Tuning a nanobody against a Burkholderiales aspartate carbamoyltransferase

The target, aspartate carbamoyltransferase from Burkholderiales: MRFTLTALTLFAAANVWAGQPHGALERRQETVAQRGAEVMPFELAATVHMFKKTADGGIQQVVARDRSDATQIRLIRRHLREIQQEFMRRDFSSPATIHGNDMPGLATLRNAKPDELLVYYRNVAAGAELVYHGSDAETIKAVHQWFDAQVSDHGADAIEMHHHHSK

The starting nanobody: QVQLQESGGGLVQAGGSLRLSCAVSGITFSLYAMYWYRQAPGKQRELVAIILPEGFTYYADSAKGRFTISRDNTKNTVYLQMDNLKPEDTAVYYCNARLINVKYWGQGTQVTVSS

Co-folded model of the target and the binder:
Amino acid sequence: MRFTLTALTLFAAANVWAGQPHGALERRQETVAQRGAEVMPFELAATVHMFKKTADGGIQQVVARDRSDATQIRLIRRHLREIQQEFMRRDFSSPATIHGNDMPGLATLRNAKPDELLVYYRNVAAGAELVYHGSDAETIKAVHQWFDAQVSDHGADAIEMHHHHSK
Amino acid sequence: QVQLQESGGGLVQAGGSLRLSCAVSGITFSLYAMYWYRQAPGKQRELVAIILPEGFTYYADSAKGRFTISRDNTKNTVYLQMDNLKPEDTAVYYCNARLINVKYWGQGTQVTVSS
């Protein structure tokens, strides 16, 4: 079954990449949707993806819309555990396949030493989350930039949540 | 005034164990991520282990399976239990506390592992 992670729904990005024409953004979101459907094992339309910037990094949460859908919940948790391990070894190929190699902040994250960026997994009700912990301002900024770009690329399928620094 | 005070180092034979402690004062300890680093003479300082405020731990490859980091927020102390010590573990061990842009270092404690 195709995943519809992305972009064909209503656009709600808090931060779009500067200087893009209107038609280019829509085509980009459609491309991200298609690639997301090839990469993720769960049904995007059956899930909610949330990106929350925090004072020391960020939280990426994925939950099933139907809290009783055990199959989607298991697929979400398996996928997020896999990408947590990939990100800890600085393998960002899955999101790069979806979004490209030039996402804001990604170069900094890809080059971060273990003591500069940690990514860890937690179960949550109906899904899972990845918690990103940056140890310095440059790494934290990179997480924030990367989250904003992901929200922009996914349009209405991704949600930006409240920041810890009350801005 | 912030103080990080390491203790528990010393001389131990290969295969032995040591427990390092780092007592912290002058900060709200429960908010800080705590780190252990080590530095052998003539080498760069290297990460050994991390424990986040929430309890998540990370170990460098050289430490996995042999070292255990823990924290006691009621005593404002982070620990490094080191088992099955090897001569290659000989170094000065430093604790480090971090919150966003704030970093504090201890003075270090010497660990020497003899053959």

The site centers on the target's strand residues Leu118, Tyr120 and His133, which meet the binder's CDR2 loop. Nearby, the target's loop residue Asp115 is surrounded by binder Tyr35, Tyr37, Leu47, Ile50 and Arg98, while CDR3 reaches target Ala137 and Ile140. Residues are numbered sequentially along each chain, not by an antibody scheme.

All structures and effects here come from a prediction model, not from measurement, and real binding may differ. Each round changes the running best, initially the starting nanobody, and is compared with it.

Round 1 tries L52V. What happens when this CDR2 leucine, lying against target Leu118, Tyr120 and His133, becomes shorter?

Prediction: The change is expected to hurt badly, leaving no reliable binding pose. Valine probably lacks the reach to span this patch.

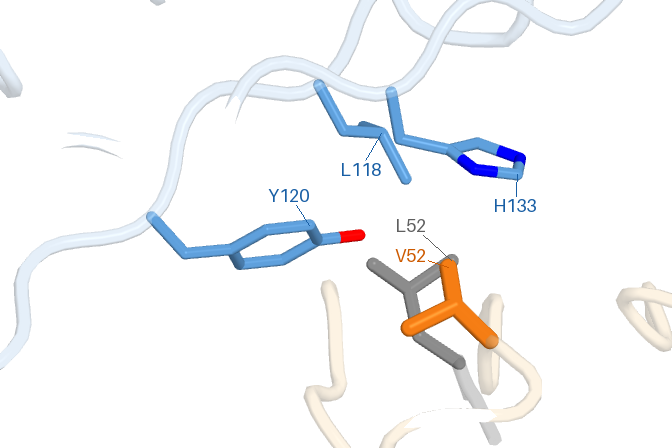
L52V beside target Leu118, Tyr120 and His133, with the old side chain gray, the new one orange and target residues blue. Dashes in these pictures mark polar contacts in a single prediction; the description keeps to bonds found in a majority of the models.

What does F56V do in round 2, replacing a CDR2 ring that rests on target Leu118 and Tyr120?

Prediction: Predicted binding is sharply reduced, and the binder's placement becomes uncertain. A small branched side chain may cover too little of the strand surface.

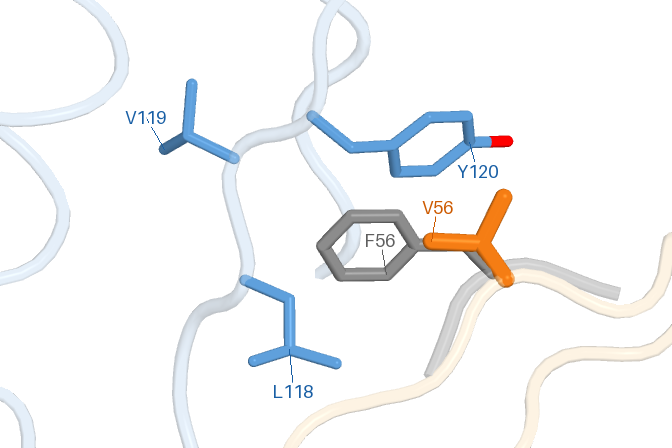
F56V laid onto the earlier design's pose, with target Leu118, Val119 and Tyr120.

In CDR3, Asn101 touches target Ala137 and hydrogen-bonds to its backbone. How does N101G fare in round 3?

Prediction: The predicted effect is positive, and this becomes the running best. Gly101 makes a backbone-to-backbone hydrogen bond with target Ser135. Glycine's flexibility may let the two loops fit together more closely.

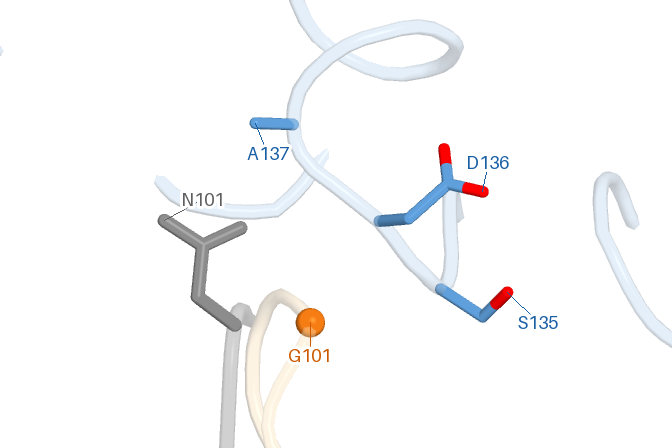
N101G with target Ser135, Asp136 and Ala137.

Round 4 makes A33V in CDR1, where alanine only grazes target His133. What does the extra bulk do?

Prediction: It is computed to be strongly unfavorable, with no dependable pose. There may be no room for two more methyl groups, though that faint contact does not establish the cause.

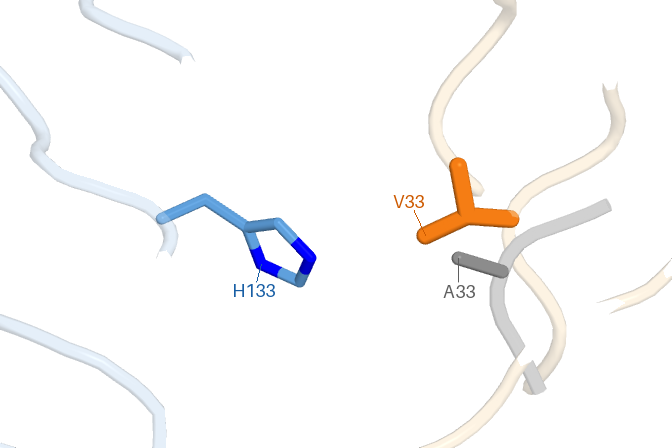
A33V beside target His133.

What about F56Y + I100L in round 5? In the running best, Phe56 contacts target Tyr120, and CDR3's Ile100 contacts target Ile140.

Prediction: The pair is expected to help and is carried forward. Tyr56 covers both Leu118 and Tyr120 of the target, while Leu100 lies against target Asp56. Keeping the ring while reshaping the aliphatic side chain may improve the fit, but neither change can be credited separately.

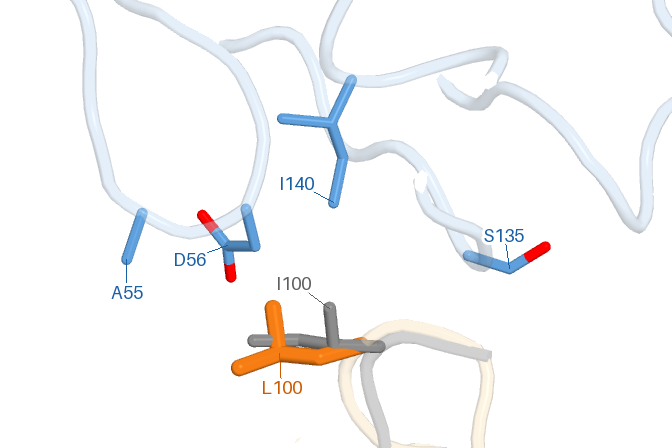
I100L with target Ala55, Asp56, Ser135 and Ile140.

CDR2's Tyr58 sits against target Met88, Pro114 and Leu118. What follows from Y58S in round 6?

Prediction: The predicted effect is strongly negative, and no clear pose emerges. Serine keeps a hydroxyl but presumably cannot cover this hydrophobic patch without the ring.

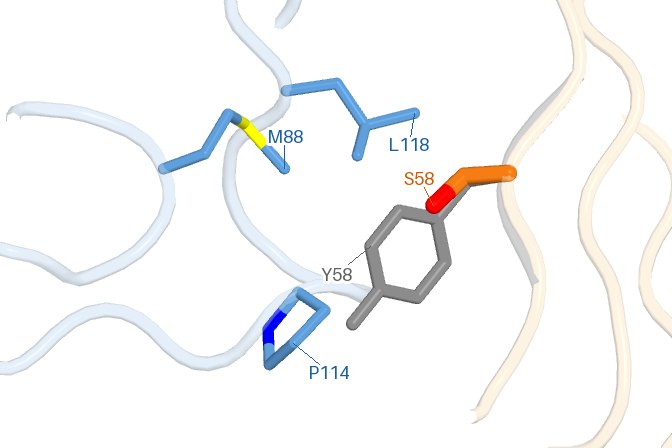
Y58S laid onto the earlier design's pose, with target Met88, Pro114 and Leu118.

How does L100F perform in round 7, putting a ring where leucine meets target Asp56?

Prediction: Predicted binding is reduced. Phe100 touches target Ala55 as well as Asp56, so lost contact is not the explanation. The rigid ring may sit awkwardly against this loop.

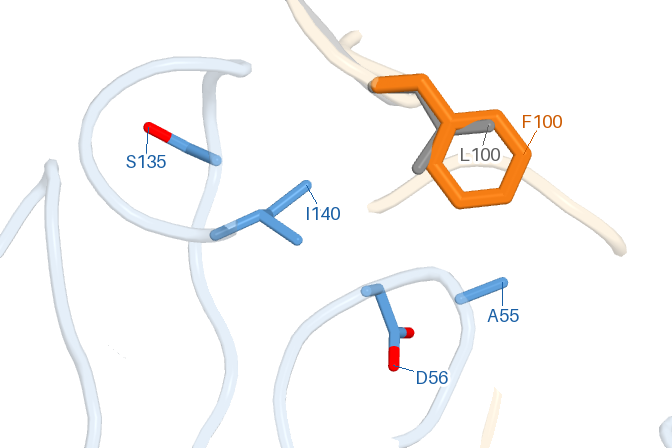
L100F with target Ala55, Asp56, Ser135 and Ile140.

Round 8 tests Y58F. What happens when the ring against target Met88, Pro114 and Leu118 loses its hydroxyl?

Prediction: This is expected to hurt greatly, and the binder cannot be placed with confidence. The hydroxyl seems to matter, although it has no identified hydrogen bond to the target that would explain why.

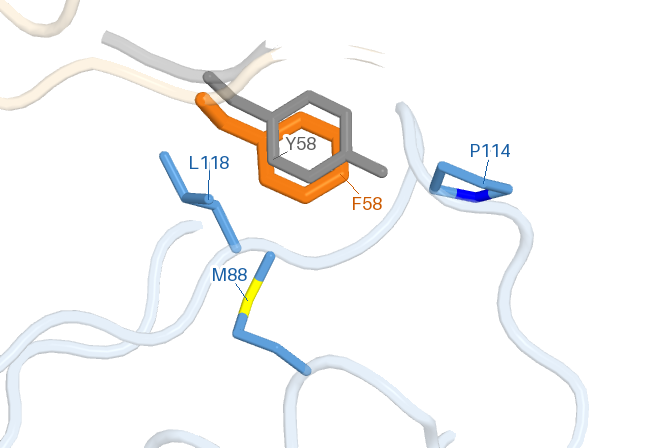
Y58F with target Met88, Pro114 and Leu118.

Round 9 combines Y58F + L100Y, altering the tyrosine on target Met88, Pro114 and Leu118 and the leucine on target Asp56. How do they act together?

Prediction: The combination is computed to be highly unfavorable, with no trustworthy pose. Y58F alone could account for that, so little is learned about Tyr100.

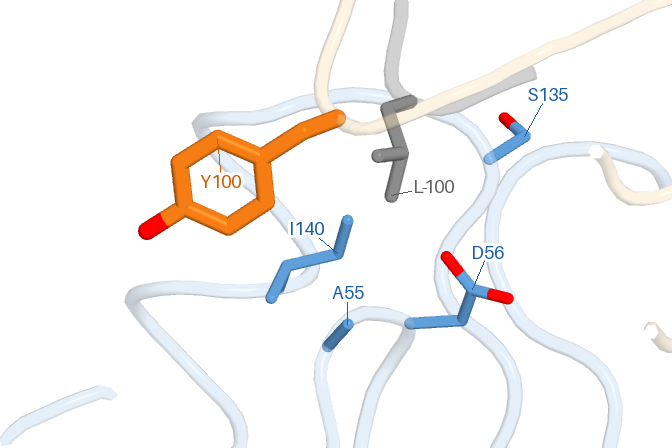
L100Y with target Ala55, Asp56, Ser135 and Ile140.

What does Y58W do in round 10, offering target Met88, Pro114 and Leu118 a larger ring than tyrosine's?

Prediction: Predicted binding is essentially unchanged, and Tyr58 stays. Trp58 keeps target Pro114 and Leu118 but loses Met88, while binder Leu47 gains contact with Pro114. Like tyrosine, tryptophan pairs an aromatic face with a polar group, which may be why it can substitute.

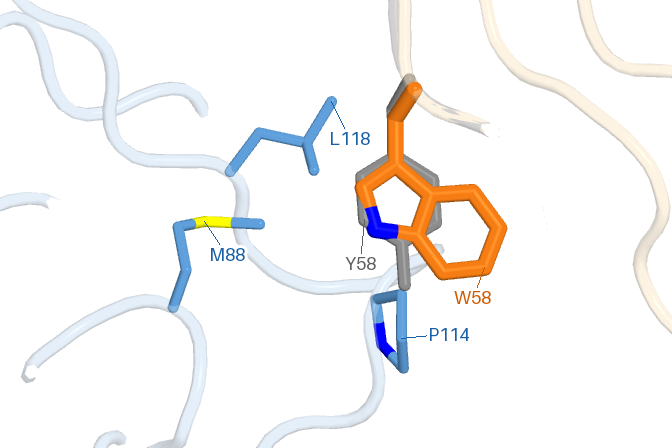
Y58W with target Met88, Pro114 and Leu118.

Binder Leu52 and Tyr56 share target Leu118 and Tyr120, with Leu52 also reaching His133. What comes of L52N + Y56T in round 11?

Prediction: The predicted effect is severely negative, and the pose is unresolved. These polar replacements probably remove too much hydrophobic cover, though their separate effects are unknown.

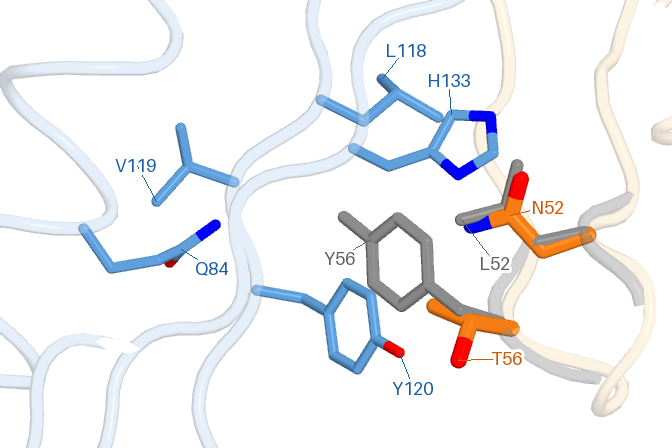
L52N + Y56T laid onto the earlier design's pose, with target Gln84, Leu118, Val119, Tyr120 and His133.

Round 12 applies L52V to the current running best, where Leu52 still meets target Leu118, Tyr120 and His133. How does valine fare in this setting?

Prediction: Predicted binding is again greatly reduced, without a reliable pose. The repeat suggests that leucine's length and shape matter with either ring at binder position 56.

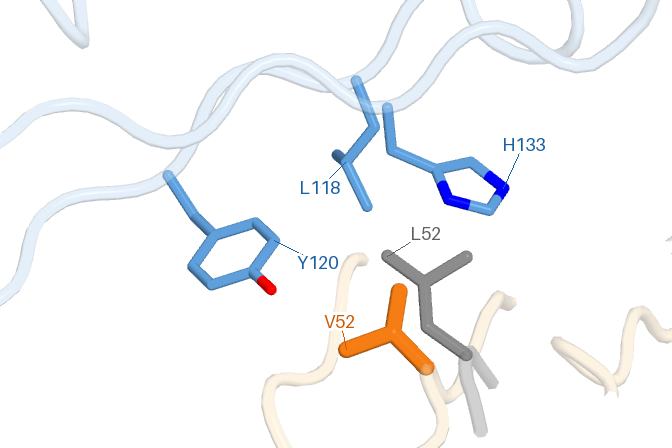
L52V with target Leu118, Tyr120 and His133.

CDR3's Arg98 forms a salt bridge with target Asp115 and a hydrogen bond to its backbone. What does R98N do in round 13?

Prediction: It is computed to be favorable and joins the running best. Asn98 instead rests on target Ser135 and hydrogen-bonds to its backbone. A short polar side chain securing the loop already held by binder Gly101 may be worth more than a flexible salt bridge.

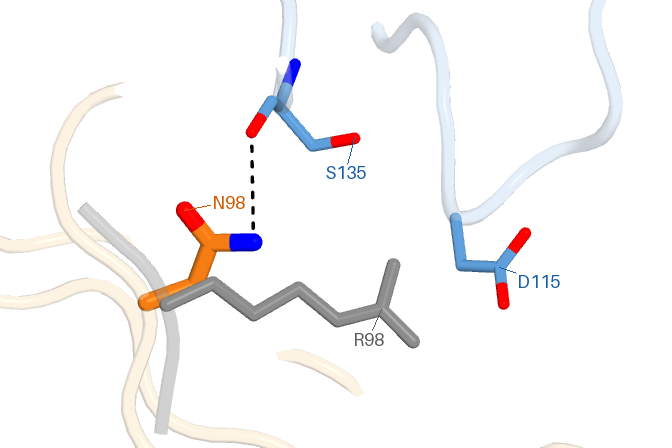
R98N with target Asp115 and Ser135.

Round 14 tries L100S + G101R, where leucine touches target Asp56 and glycine bonds to the backbone of target Ser135. What is the effect?

Prediction: The pair is expected to hurt substantially. Ser100 hydrogen-bonds to the backbone of target Ala55 and Arg101 touches target Ala137, but position 101 loses its bond to Ser135. That loss is a plausible cause, though neither change is isolated.

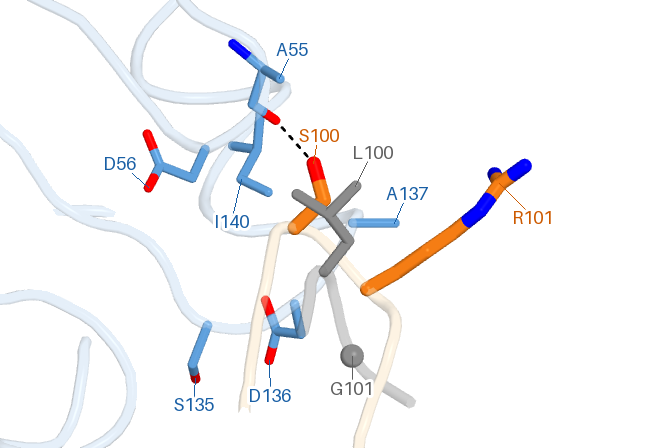
L100S + G101R with target Ala55, Asp56, Ser135, Asp136, Ala137 and Ile140.

And Y56V + G101F in round 15, replacing the ring on target Leu118 and Tyr120 and the glycine bonded to target Ser135?

Prediction: Predicted binding is heavily reduced, with no convincing pose. Valine at 56 was already unfavorable in round 2, so Phe101 cannot be assigned the blame.

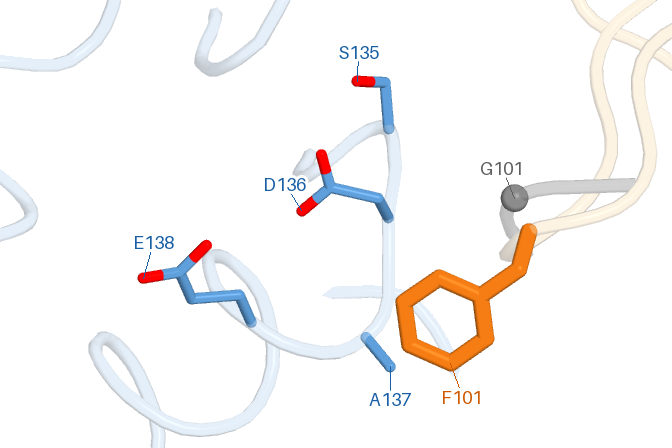
G101F laid onto the earlier design's pose, with target Ser135, Asp136, Ala137 and Glu138.

Round 16 makes Y58F + L100Q. What happens at the tyrosine's contact with target Met88, Pro114 and Leu118, and the leucine's with target Asp56?

Prediction: The predicted effect is negative. Phe58 keeps target Met88 and Leu118 but loses Pro114, and Gln100 meets target Ala55 and Ile140. Binder Tyr56 trades target Leu118 for Arg122, suggesting that CDR2 shifts. The penalty is milder than for Y58F in round 8, but either Asn98 or Gln100 could be responsible.

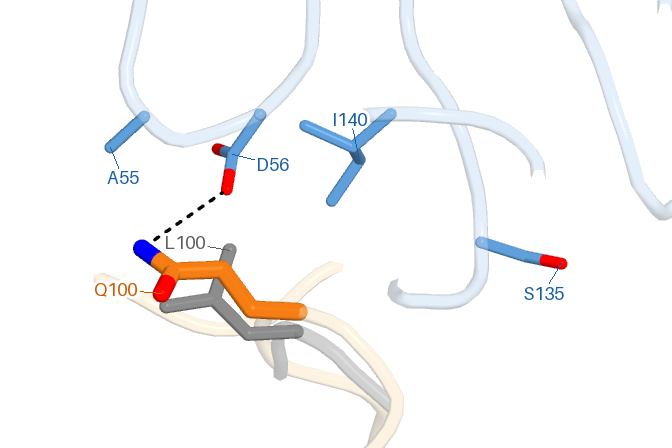
L100Q with target Ala55, Asp56, Ser135 and Ile140.

How does L100T fare in round 17, placing a smaller, partly polar residue where leucine contacts target Asp56?

Prediction: The change is computed to be about neutral, so Leu100 stays. Thr100 touches target Asp56 and Ile140, and its mixed character may suit a spot between an acidic and a hydrophobic residue.

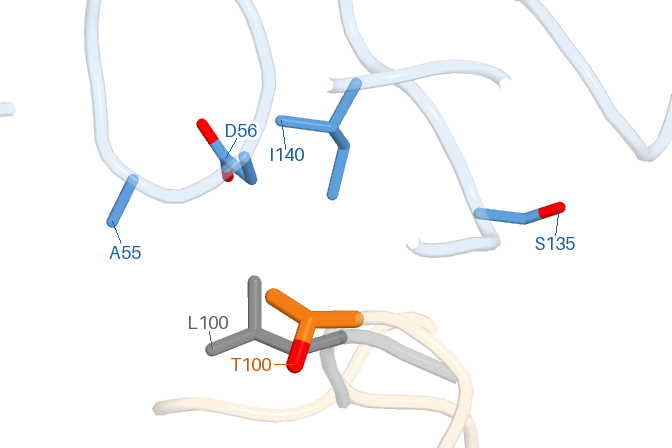
L100T with target Ala55, Asp56, Ser135 and Ile140.

Round 18 tests Y58I. What if an aliphatic side chain replaces the ring on target Met88, Pro114 and Leu118?

Prediction: This is expected to hurt severely, and the pose becomes uncertain. Hydrophobicity alone appears insufficient here.

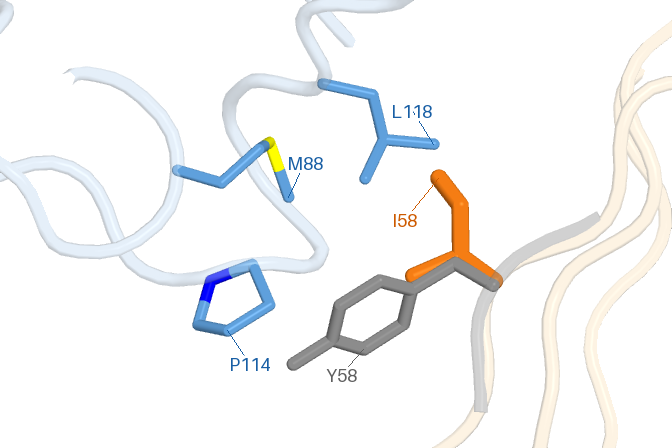
Y58I laid onto the earlier design's pose, with target Met88, Pro114 and Leu118.

The best design overall carries F56Y + R98N + I100L + N101G. Its predicted binding is greatly improved over the start, and its interface is modelled with confidence.

Its sequence: QVQLQESGGGLVQAGGSLRLSCAVSGITFSLYAMYWYRQAPGKQRELVAIILPEGYTYYADSAKGRFTISRDNTKNTVYLQMDNLKPEDTAVYYCNANLLGVKYWGQGTQVTVSS

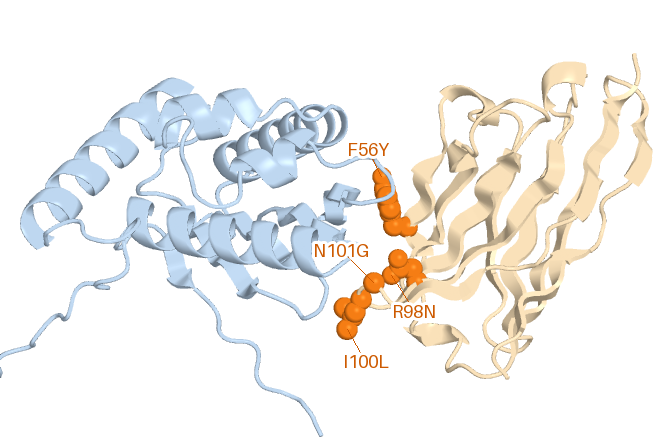
The whole final complex, with the target pale blue, the binder pale orange and side chains that differ from the start as orange spheres.

What does this target want from a binder? The predictions favor broad CDR2 cover over target Leu118 and Tyr120: leucine at binder position 52, an aromatic ring at 56, and tyrosine or tryptophan at 58, reaching target Pro114. The best design also keeps hydrogen bonds from binder Tyr37 to target Asp115 and from binder Glu54 to target Tyr120, though neither is tested by a change.

In CDR3, the predictions favor compact residues that bond to the backbone of target Ser135, namely asparagine at 98 and glycine at 101, even at the cost of a salt bridge. Binder position 100 accepts leucine or threonine better than phenylalanine. The choices to avoid in the binder, as predicted, are valine at 33, 52 or 56, and serine, isoleucine or phenylalanine at 58.